Notebook on a two-helix minibinder against a Flavobacterium DUF3575 domain-containing protein

The most distinctive residue at this site is a tyrosine on one of the target's strands, offering both an aromatic face and a polar hydroxyl. Around it lie small and greasy strand residues, with several arginines and lysines toward the edges. The target is the DUF3575 domain-containing protein from Flavobacterium, possibly one domain of it, and the binder is a 63-residue minibinder. All structures and binding outcomes here are computed predictions; nothing has been measured.

Target sequence: MKKIYVLFLLSAHTIFAQDFSVEKSTFSFQTGLVGFWLNNESRLSDKFTLRTEIGLDVFTQKDNDKNPDFDALVPVITFEPRWYYNLEKRGTDGKNIHNNAANFVTLMVSYRPDWFVITGVENAYLNHQVAVVPKWGIKRNIGKSDFNYELGAGLGYNFMLNKKHSFDDSGEVWLDLHARIGYTFKSSRKK
Starting binder sequence: EDHSVLRLLRIISRVLVVLLVAYKNGLSREQIKIAVFVVFVEIAIEDEIEEEEEEEERRRRRR

Here is the predicted structure of the unmutated complex.
């Protein structure tokens, strides 16, 4: 019993193992639950990626002494380590896992710099801020195409930076609702 | 053959219809975000049901 059975099982697993892994690298454009984004998702390990994203988000400015509330497009830089926890199971079940189509958990870190806002309101500005949001979500392909959608939600904290990137300000609770539709470019998928 | 394109157009249409209805009824930006999120939840549920039906069919063939 014994070691020979364990070696056989390990050998069978290794020989028969189909490596269901996240893609080595993907580039995607997304839009949806507000804004436009471009991202890269790079493999850290078989089930973990690092997603780096830039975009323009629609943001309603609050607490503006000069003007009433206004809507603006603001720049956002996002950093997301993602764990695609059911990727192997989906692959074993014969489901579509191309371009990391699986469920994930992540710690989203988003920076909204004070570089600019795009709005019709004079003298508008955004205080720069960092949000840290543990988040759950899913990514799915639309049919057998390179189009996809994402859905997710998370609850974390947003820190307003006083100036010069200080982190001594108090934080506030941040709810992130994530819903995107997008397209993944094919270069990393080919080889 | 155009299966993926038809699925995509259907999703886009559902989102656009919801956005239009929400805008005409004067919903706030947060309410619009929630409405769009609900559309995506519906899409995800439909996909999960389809995947379950496919898995059940595979299981039935094994019996």
């Amino acid at each position: 019993m014994k070691k020979i059975y364990v070696l056989f099982l390990l050998s069978a697993h290794t020989i028969f193992a189909q490596d269901f892994s996240v893609e080595k690298s993907t580039f995607s454009f997304q839009t949806g639950l507000v804004g436009f984004w471009l991202n890269n998702e790079s493999r850290l390990s078989d089930k973990f990626t690092l997603r780096t994203e830039i975009g323009l988000d629609v943001f309603t400015q609050k607490d503006n002494d000069k003007n009433p509330d206004f809507d603006a497009l603001v720049p956002v830089i996002t950093f997301e380590p993602r764990w695609y926890y059911n990727l192997e199971k989906r692959g074993t079940d014969g489901k579509n896992i191309h371009n990391n189509a699986a469920n994930f958990v992540t710690l989203m870190v988003s920076y909204r710099p004070d570089w600019f806002v795009i709005t019709g309101v004079e003298n508008a500005y955004l205080n720069h801020q960092v949000a840290v949001v543990p988040k759950w979500g899913i990514k799915r392909n639309i049919g057998k195409s390179d189009f996809n959608y994402e859905l997710g939600a998370g609850l974390g904290y947003n820190f307003m930076l006083n100036k010069k990137h200080s982190f001594d300000d108090s934080g506030e609770v941040w709810l992130d609702l994530h819903a995107r539709i997008g397209y993944t470019f094919k270069s990393s998928r080919k080889k | 053959e155009d299966h993926s394109v038809l699925r995509l157009l259907r999703i886009i249409s559902r989102v656009l219809v919801v956005l239009l209805v929400a805008y005409k009824n004067g919903l706030s930006r947060e309410q619009i975000k929630i409405a769009v999120f609900v559309v995506f939840v519906e899409i995800a549920i439909e996909d999960e049901i389809e995947e379950e039906e496919e898995e059940e069919e595979r299981r039935r063939r094994r019996r």

That tyrosine is the target's Tyr149. In the starting model, binder residues Phe40, Ile43 and Asp47, all on helix 2, meet it. Phe40 also covers the target's Ala179, Arg180 and Ile181, while Phe37 lies against Leu151, Gly152, Leu177 and His178. Helix 1 adds Leu8 and Ile11 near the target's Ile142. Charged pairs ring this core: binder Arg29 with target Asp71, Glu48 with Arg140, and Glu51 with Arg90. This starting design is the first baseline, and each edit below is made on the baseline of the moment.

The first edit is Phe40 to Arg, on helix 2. I'd call Phe40 to Arg a predicted loser for binding the target, by a wide margin. In the baseline Phe40 packs against the target's Tyr149, Ala179, Arg180 and Ile181; with arginine the model settles on no trustworthy placement. The likely reason is that arginine gives up the aromatic ring and brings a charge to a largely greasy patch. The baseline stays.

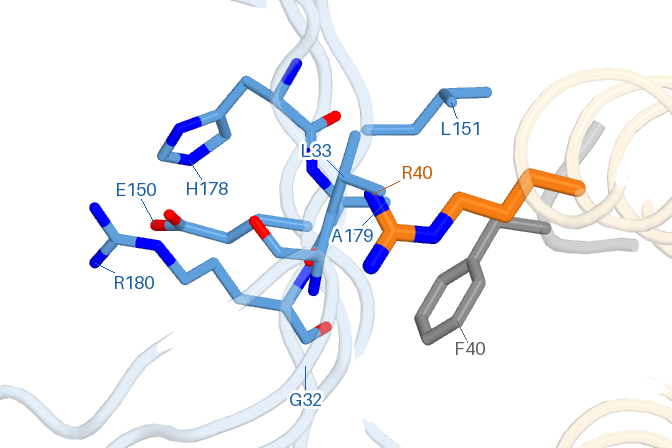
Close-up of Phe40 to Arg, old side chain gray, new one orange and target residues blue, including Leu151, Ala179 and Arg180, with the variant laid onto the earlier design's pose. In every panel, a dashed line is a polar contact in that particular model; some don't hold up in repeat predictions, and the text doesn't count them.

Next is Leu8 to Trp, on helix 1. Against the target, the Leu8 to Trp form is predicted to perform far worse than the baseline. Leu8 normally nestles against the target's Ile142 and Phe147, and the tryptophan version has no reliable pose. Both side chains are hydrophobic, so size is the plainer suspect: tryptophan is probably too bulky for the space leucine fills. The baseline is unchanged.

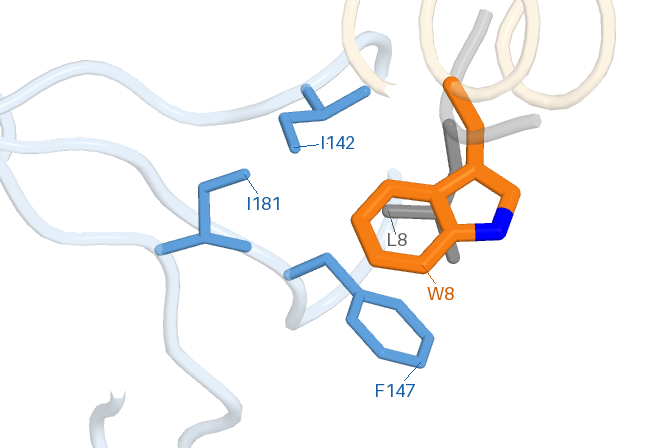
Close-up of Leu8 to Trp, with the target's Ile142, Phe147 and Ile181 drawn.

Glu51 to Ala comes next, further along helix 2. Quick pass on Glu51 to Ala: predicted to hurt binding. Glu51 forms a salt bridge with the target's Arg90 and rests on its Lys95; alanine holds no steady contact with either. Binder Arg58 also loses its hydrogen bond to the backbone of target Asp93, although Phe40 picks up Leu151. Losing a negative charge beside two positive target residues probably accounts for much of the drop. The edit is not kept.

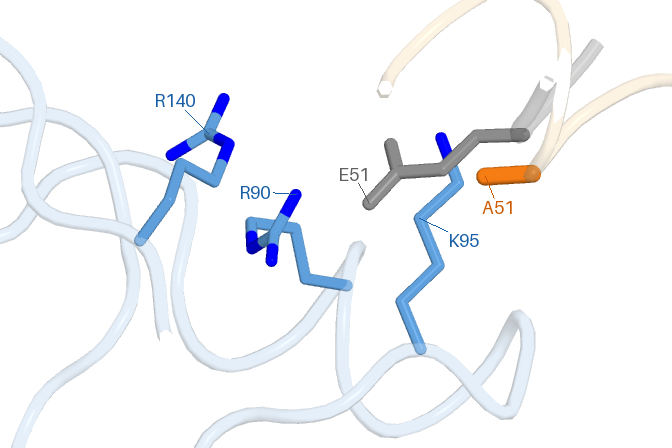
Close-up of Glu51 to Ala, with the target's Arg90, Lys95 and Arg140 drawn.

The next variant carries Ile45 to Glu, on helix 2. I'd call Ile45 to Glu neutral for binding the target, as predicted. Neither isoleucine nor glutamate has a steady target contact here, which fits the small effect. Elsewhere the changes are mixed: Phe40 gains the target's Leu151 and Ala44 gains Tyr149, while Phe37 loses His178 and Glu48 loses its salt bridge with Arg140. With no predicted advantage, the edit is left out of the baseline.

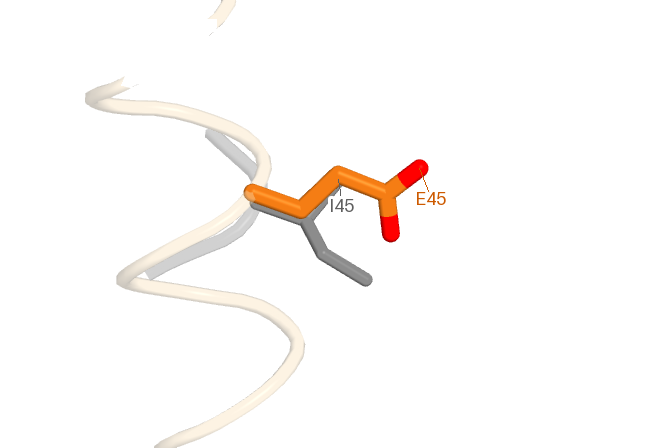
Close-up of Ile45 to Glu, where no target residue is close enough to be drawn.

Phe37 to Lys changes the other large aromatic on helix 2. Against the target, the Phe37 to Lys form is predicted to perform far worse than the baseline. Phe37 covers the target's Leu151, Gly152, Leu177 and His178, and with lysine no dependable pose emerges. Lysine lacks the ring and puts a positive charge where the baseline has a hydrophobic side chain, a poor exchange for this mostly nonpolar surface. Phe37 remains.

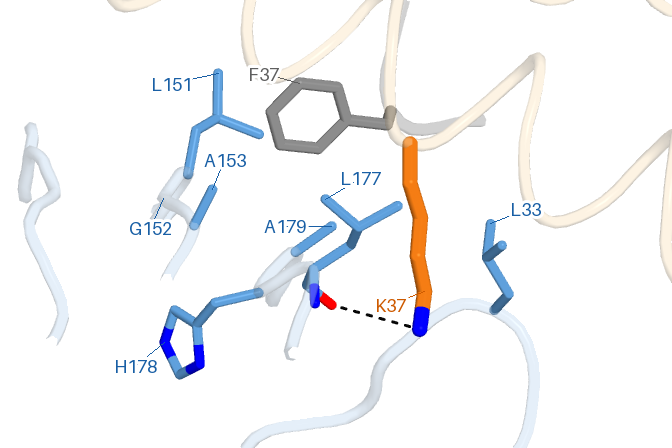
Close-up of Phe37 to Lys, with target residues including Leu151, Gly152, Leu177 and His178 drawn.

Leu8 to Arg returns to helix 1. Quick pass on Leu8 to Arg: predicted to hurt binding badly. The leucine's contacts with the target's Ile142 and Phe147 have no trustworthy replacement in the model. Arginine is both longer than leucine and charged. Since the tryptophan variant also falls far behind, the two results together suggest a spot suited to a side chain of modest size, with charge possibly an added burden here. Leu8 stays in the baseline.

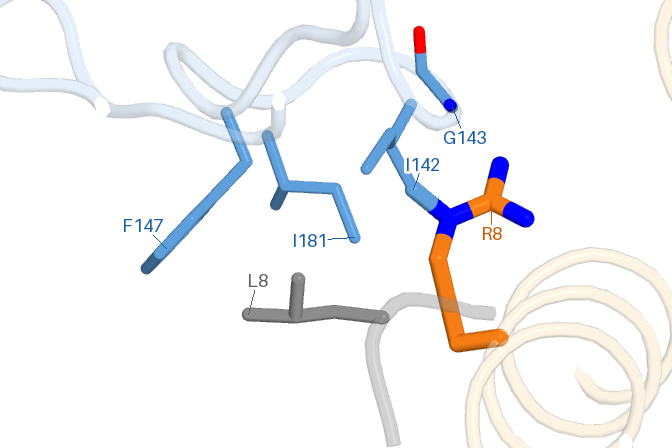
Close-up of Leu8 to Arg, with the target's Ile142, Gly143, Phe147 and Ile181 drawn.

Asp47 to Asn is a subtle edit on helix 2, nearly identical in size. I'd call Asp47 to Asn a predicted loser for binding the target. Asp47 hydrogen-bonds to the target's Tyr149 and packs against it; asparagine makes only light contact with Tyr149 and Arg140. Asparagine can still hydrogen-bond, so the missing negative charge is the likeliest difference, particularly with a positive arginine close by. The aspartate is retained.

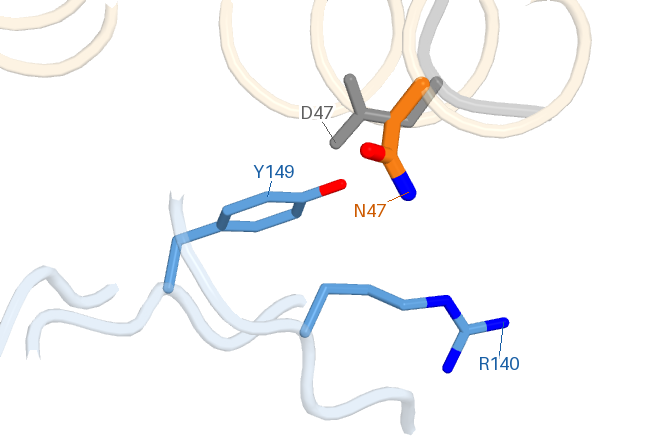
Close-up of Asp47 to Asn, with the target's Arg140 and Tyr149 drawn.

Ala44 to Leu enlarges a small helix 2 residue. Against the target, the Ala44 to Leu form is predicted to perform on a par with the baseline. Alanine only grazes the target's Ile138, Tyr149 and Leu151, whereas leucine packs against Trp136, Gly137 and Ile138. The binder's pose also shifts, so this is not a simple addition of contact. The new hydrophobic packing may be offset by what the shift costs, but the contacts can't settle that. The baseline stays as it is.

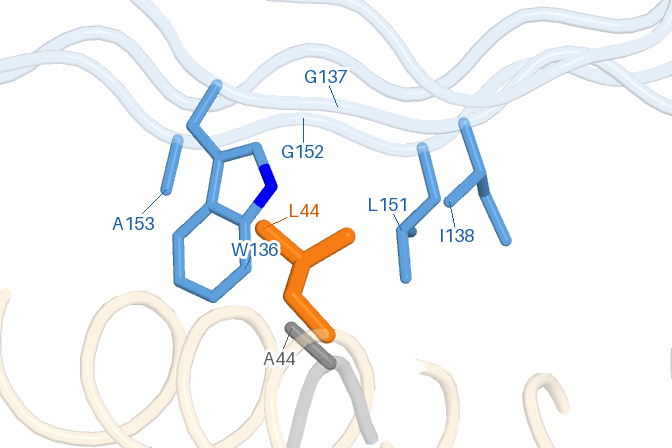
Close-up of Ala44 to Leu, with target residues including Trp136, Gly137 and Ile138 drawn and the old binder laid onto the new pose.

Arg7 to Ser shortens a helix 1 side chain at the interface's edge. Quick pass on Arg7 to Ser: predicted to hurt binding. Arg7 only skims the target's Ile142 and Gly143, and serine keeps just a faint touch on Ile142. Glu48 also loses its salt bridge with target Arg140, but that same loss accompanies the neutral Ile45 variant, so it is weak evidence. The shorter reach of serine may matter; the contacts explain the result only in part. Arg7 is kept.

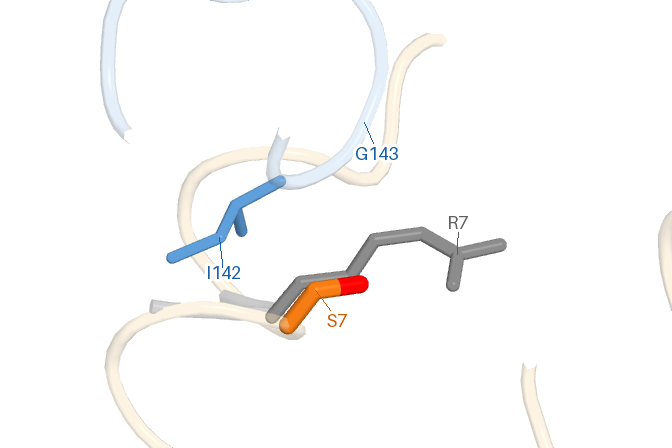
Close-up of Arg7 to Ser, with the target's Ile142 and Gly143 drawn.

Phe37 to Ser tests a small, uncharged residue at a position already seen with lysine. I'd call Phe37 to Ser a predicted loser for binding the target, again by a wide margin. The phenylalanine's cover over the target's Leu151, Gly152, Leu177 and His178 goes, and the model offers no firm pose in its place. Serine has no charge to blame, so the shared fault of serine and lysine is probably the loss of a large hydrophobic ring. Phe37 stays.

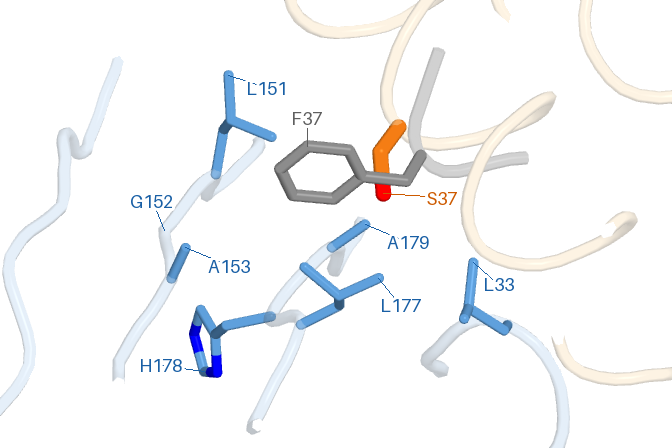
Close-up of Phe37 to Ser, with target residues including Leu151, Gly152, Leu177 and His178 drawn.

Lys33 to Leu is an edit near the start of helix 2. Against the target, the Lys33 to Leu form is predicted to perform far worse than the baseline. The binder's Lys33 lies along the target's Leu33 and Val34, so a leucine looks natural on paper, yet the model finds no confident placement for it. The contacts do not explain this; the lost positive charge is one possible factor. The lysine stays.

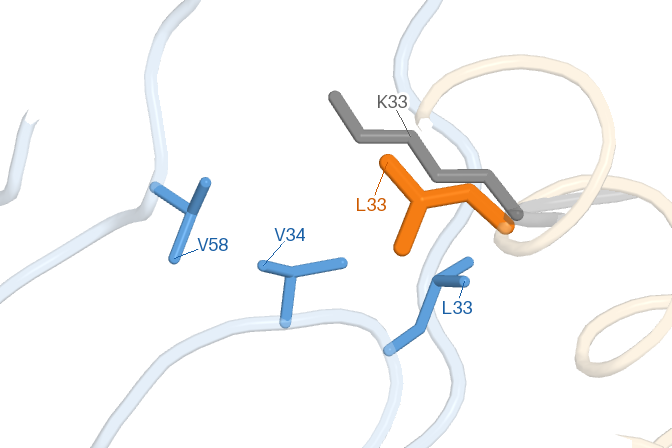
Close-up of Lys33 to Leu, with the target's Leu33, Val34 and Val58 drawn and the variant laid onto the earlier design's pose.

Lys33 to Trp puts a large aromatic at the same position. Quick pass on Lys33 to Trp: predicted to hurt binding severely. As with leucine, the lysine's packing on the target's Leu33 and Val34 gives way to an uncertain pose. Leucine and tryptophan differ greatly in size but both lack lysine's charge, so the charge may matter, though no charged partner shows in the contacts. The baseline keeps Lys33.

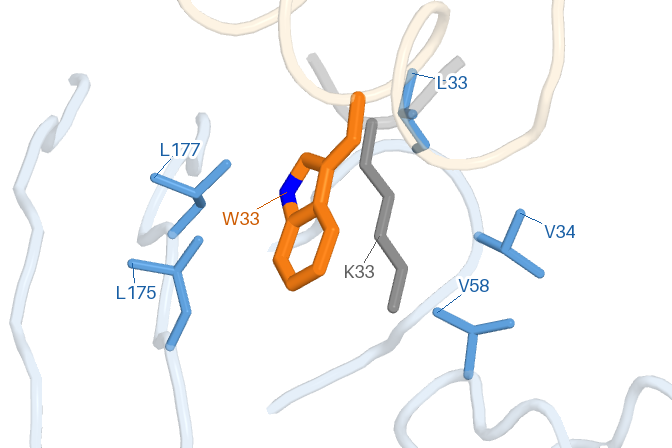
Close-up of Lys33 to Trp, with target residues including Leu33, Val34 and Val58 drawn.

Phe40 to Met swaps the ring for a flexible hydrophobic chain. I'd call Phe40 to Met a predicted loser for binding the target, by a wide margin. Methionine holds Tyr149 and adds Leu151, but gives up the target's Ala179, Arg180 and Ile181. Ala44 gains Tyr149, while Ile43 and Asp47 no longer pack on it and Glu51 loses its salt bridge with Arg90. Hydrophobic character alone seems insufficient; the ring's broad surface probably matters too. Phe40 is kept.

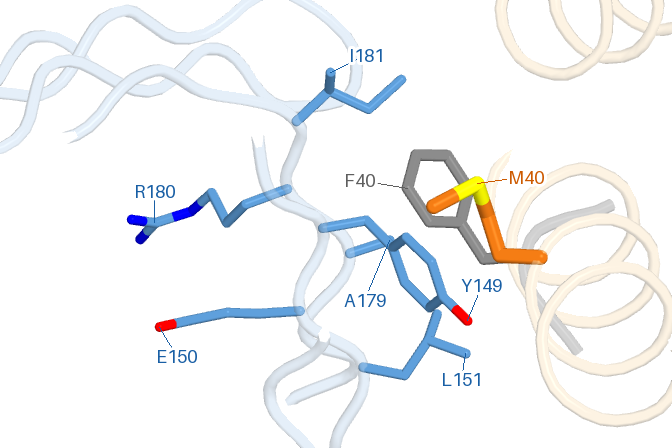
Close-up of Phe40 to Met, with target residues including Tyr149, Leu151, Ala179 and Ile181 drawn.

Glu55 to Val lies further down helix 2. Against the target, the Glu55 to Val form is predicted to perform better than the baseline. Glu55 only brushes the target's Asp93, while valine packs on Lys95. Phe37 loses His178 and Glu48 loses its salt bridge with Arg140, so the gain comes despite contacts dropped elsewhere. Removing a negative charge from beside the target's negative Asp93 is a plausible reason. Val55 is carried forward, and this variant becomes the baseline.

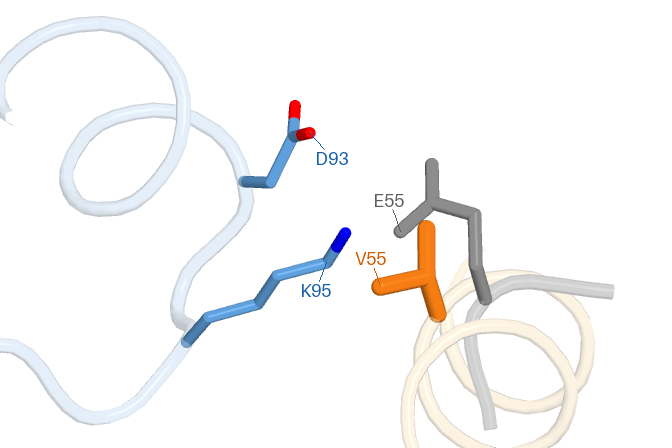
Close-up of Glu55 to Val, with the target's Asp93 and Lys95 drawn.

Leu19 to Ser, on helix 1, is made on the baseline that carries Val55. Quick pass on Leu19 to Ser: predicted to help binding. Leu19 packs against the target's Leu33, and serine scarcely reaches it; the binder's Val36 also lets go of that same leucine. The visible contacts therefore shrink while the predicted outcome improves, and nothing in them says why. Ser19 joins Val55 in the new baseline.

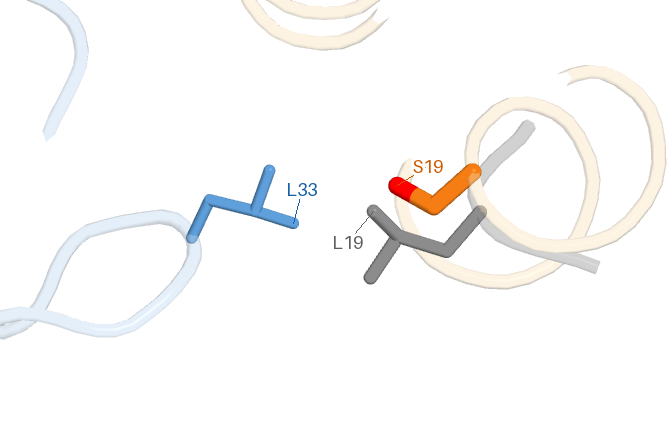
Close-up of Leu19 to Ser, with the target's Leu33 drawn.

Phe40 to Ile is tried on the baseline with both Val55 and Ser19. I'd call Phe40 to Ile a predicted loser for binding the target, by a wide margin. Isoleucine keeps the target's Tyr149, Leu151 and Ala179 but loses Arg180 and Ile181. Ala44 gains Tyr149 and Glu48 regains Arg140, yet Ser4 loses a hydrogen bond to the backbone of Ile142 and Ile11 loses Ile181. The smaller, ringless side chain probably covers too little. The baseline is not changed.

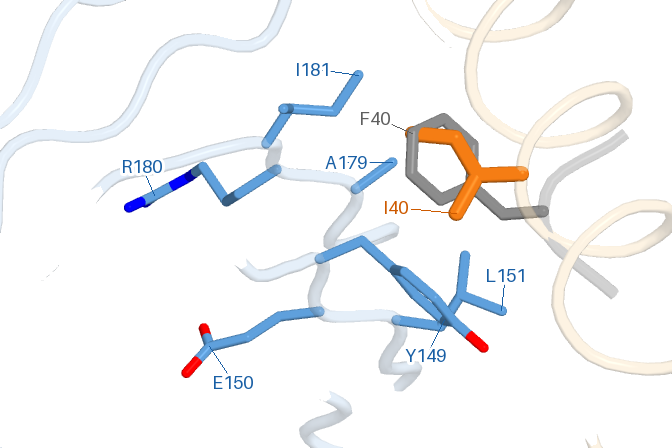
Close-up of Phe40 to Ile, with target residues including Tyr149, Ala179, Arg180 and Ile181 drawn.

The overall best is therefore the design with Glu55 to Val and Leu19 to Ser, predicted to bind better than the start. Its modelled interface keeps Phe37, Phe40, Asp47 and the Glu51 to Arg90 salt bridge. It also shows binder Asp2 hydrogen-bonding to the backbone of target Lys144, and Glu52 in a salt bridge with Lys95.

Final binder sequence: EDHSVLRLLRIISRVLVVSLVAYKNGLSREQIKIAVFVVFVEIAIEDEIEEEEEVEERRRRRR

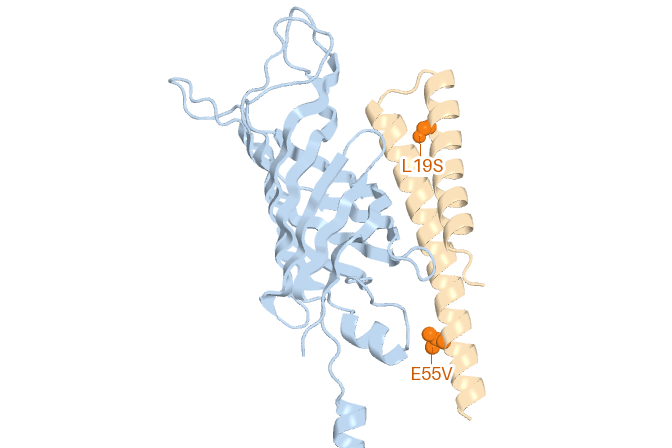
The whole final complex, target pale blue and binder pale orange, with the side chains that differ from the start as orange spheres.

What this target wants, as far as the predictions go, is a hydrophobic core with well-placed charges around it. They favor phenylalanine at binder positions 37 and 40, against the strand surface around target Leu151, Tyr149 and Ala179. No replacement tried at either position comes close, and at 40 even the hydrophobic methionine and isoleucine fall far behind. Position 8 favors leucine, near the target's Ile142 and Phe147, over the larger tryptophan and arginine.

Around that core, the predictions favor a negative side chain at 47 beside Tyr149 and at 51 facing Arg90 and Lys95. Negative charge is not welcome everywhere, though: at 55, near Asp93, valine is preferred to glutamate. Lysine at 33 is worth keeping, since both hydrophobic substitutes do badly, for reasons the contacts leave open. Arginine at 7 is also favored over serine, despite its light touch.

Positions 44 and 45 look tolerant of the single edits tried. Serine at 19 is favored over leucine, without a clear structural reason, which is a reminder that more contact does not always mean a better prediction. The main things to avoid are shrinking or charging the two phenylalanines, overfilling position 8, and stripping the negative charges that face the target's Tyr149 and Arg90.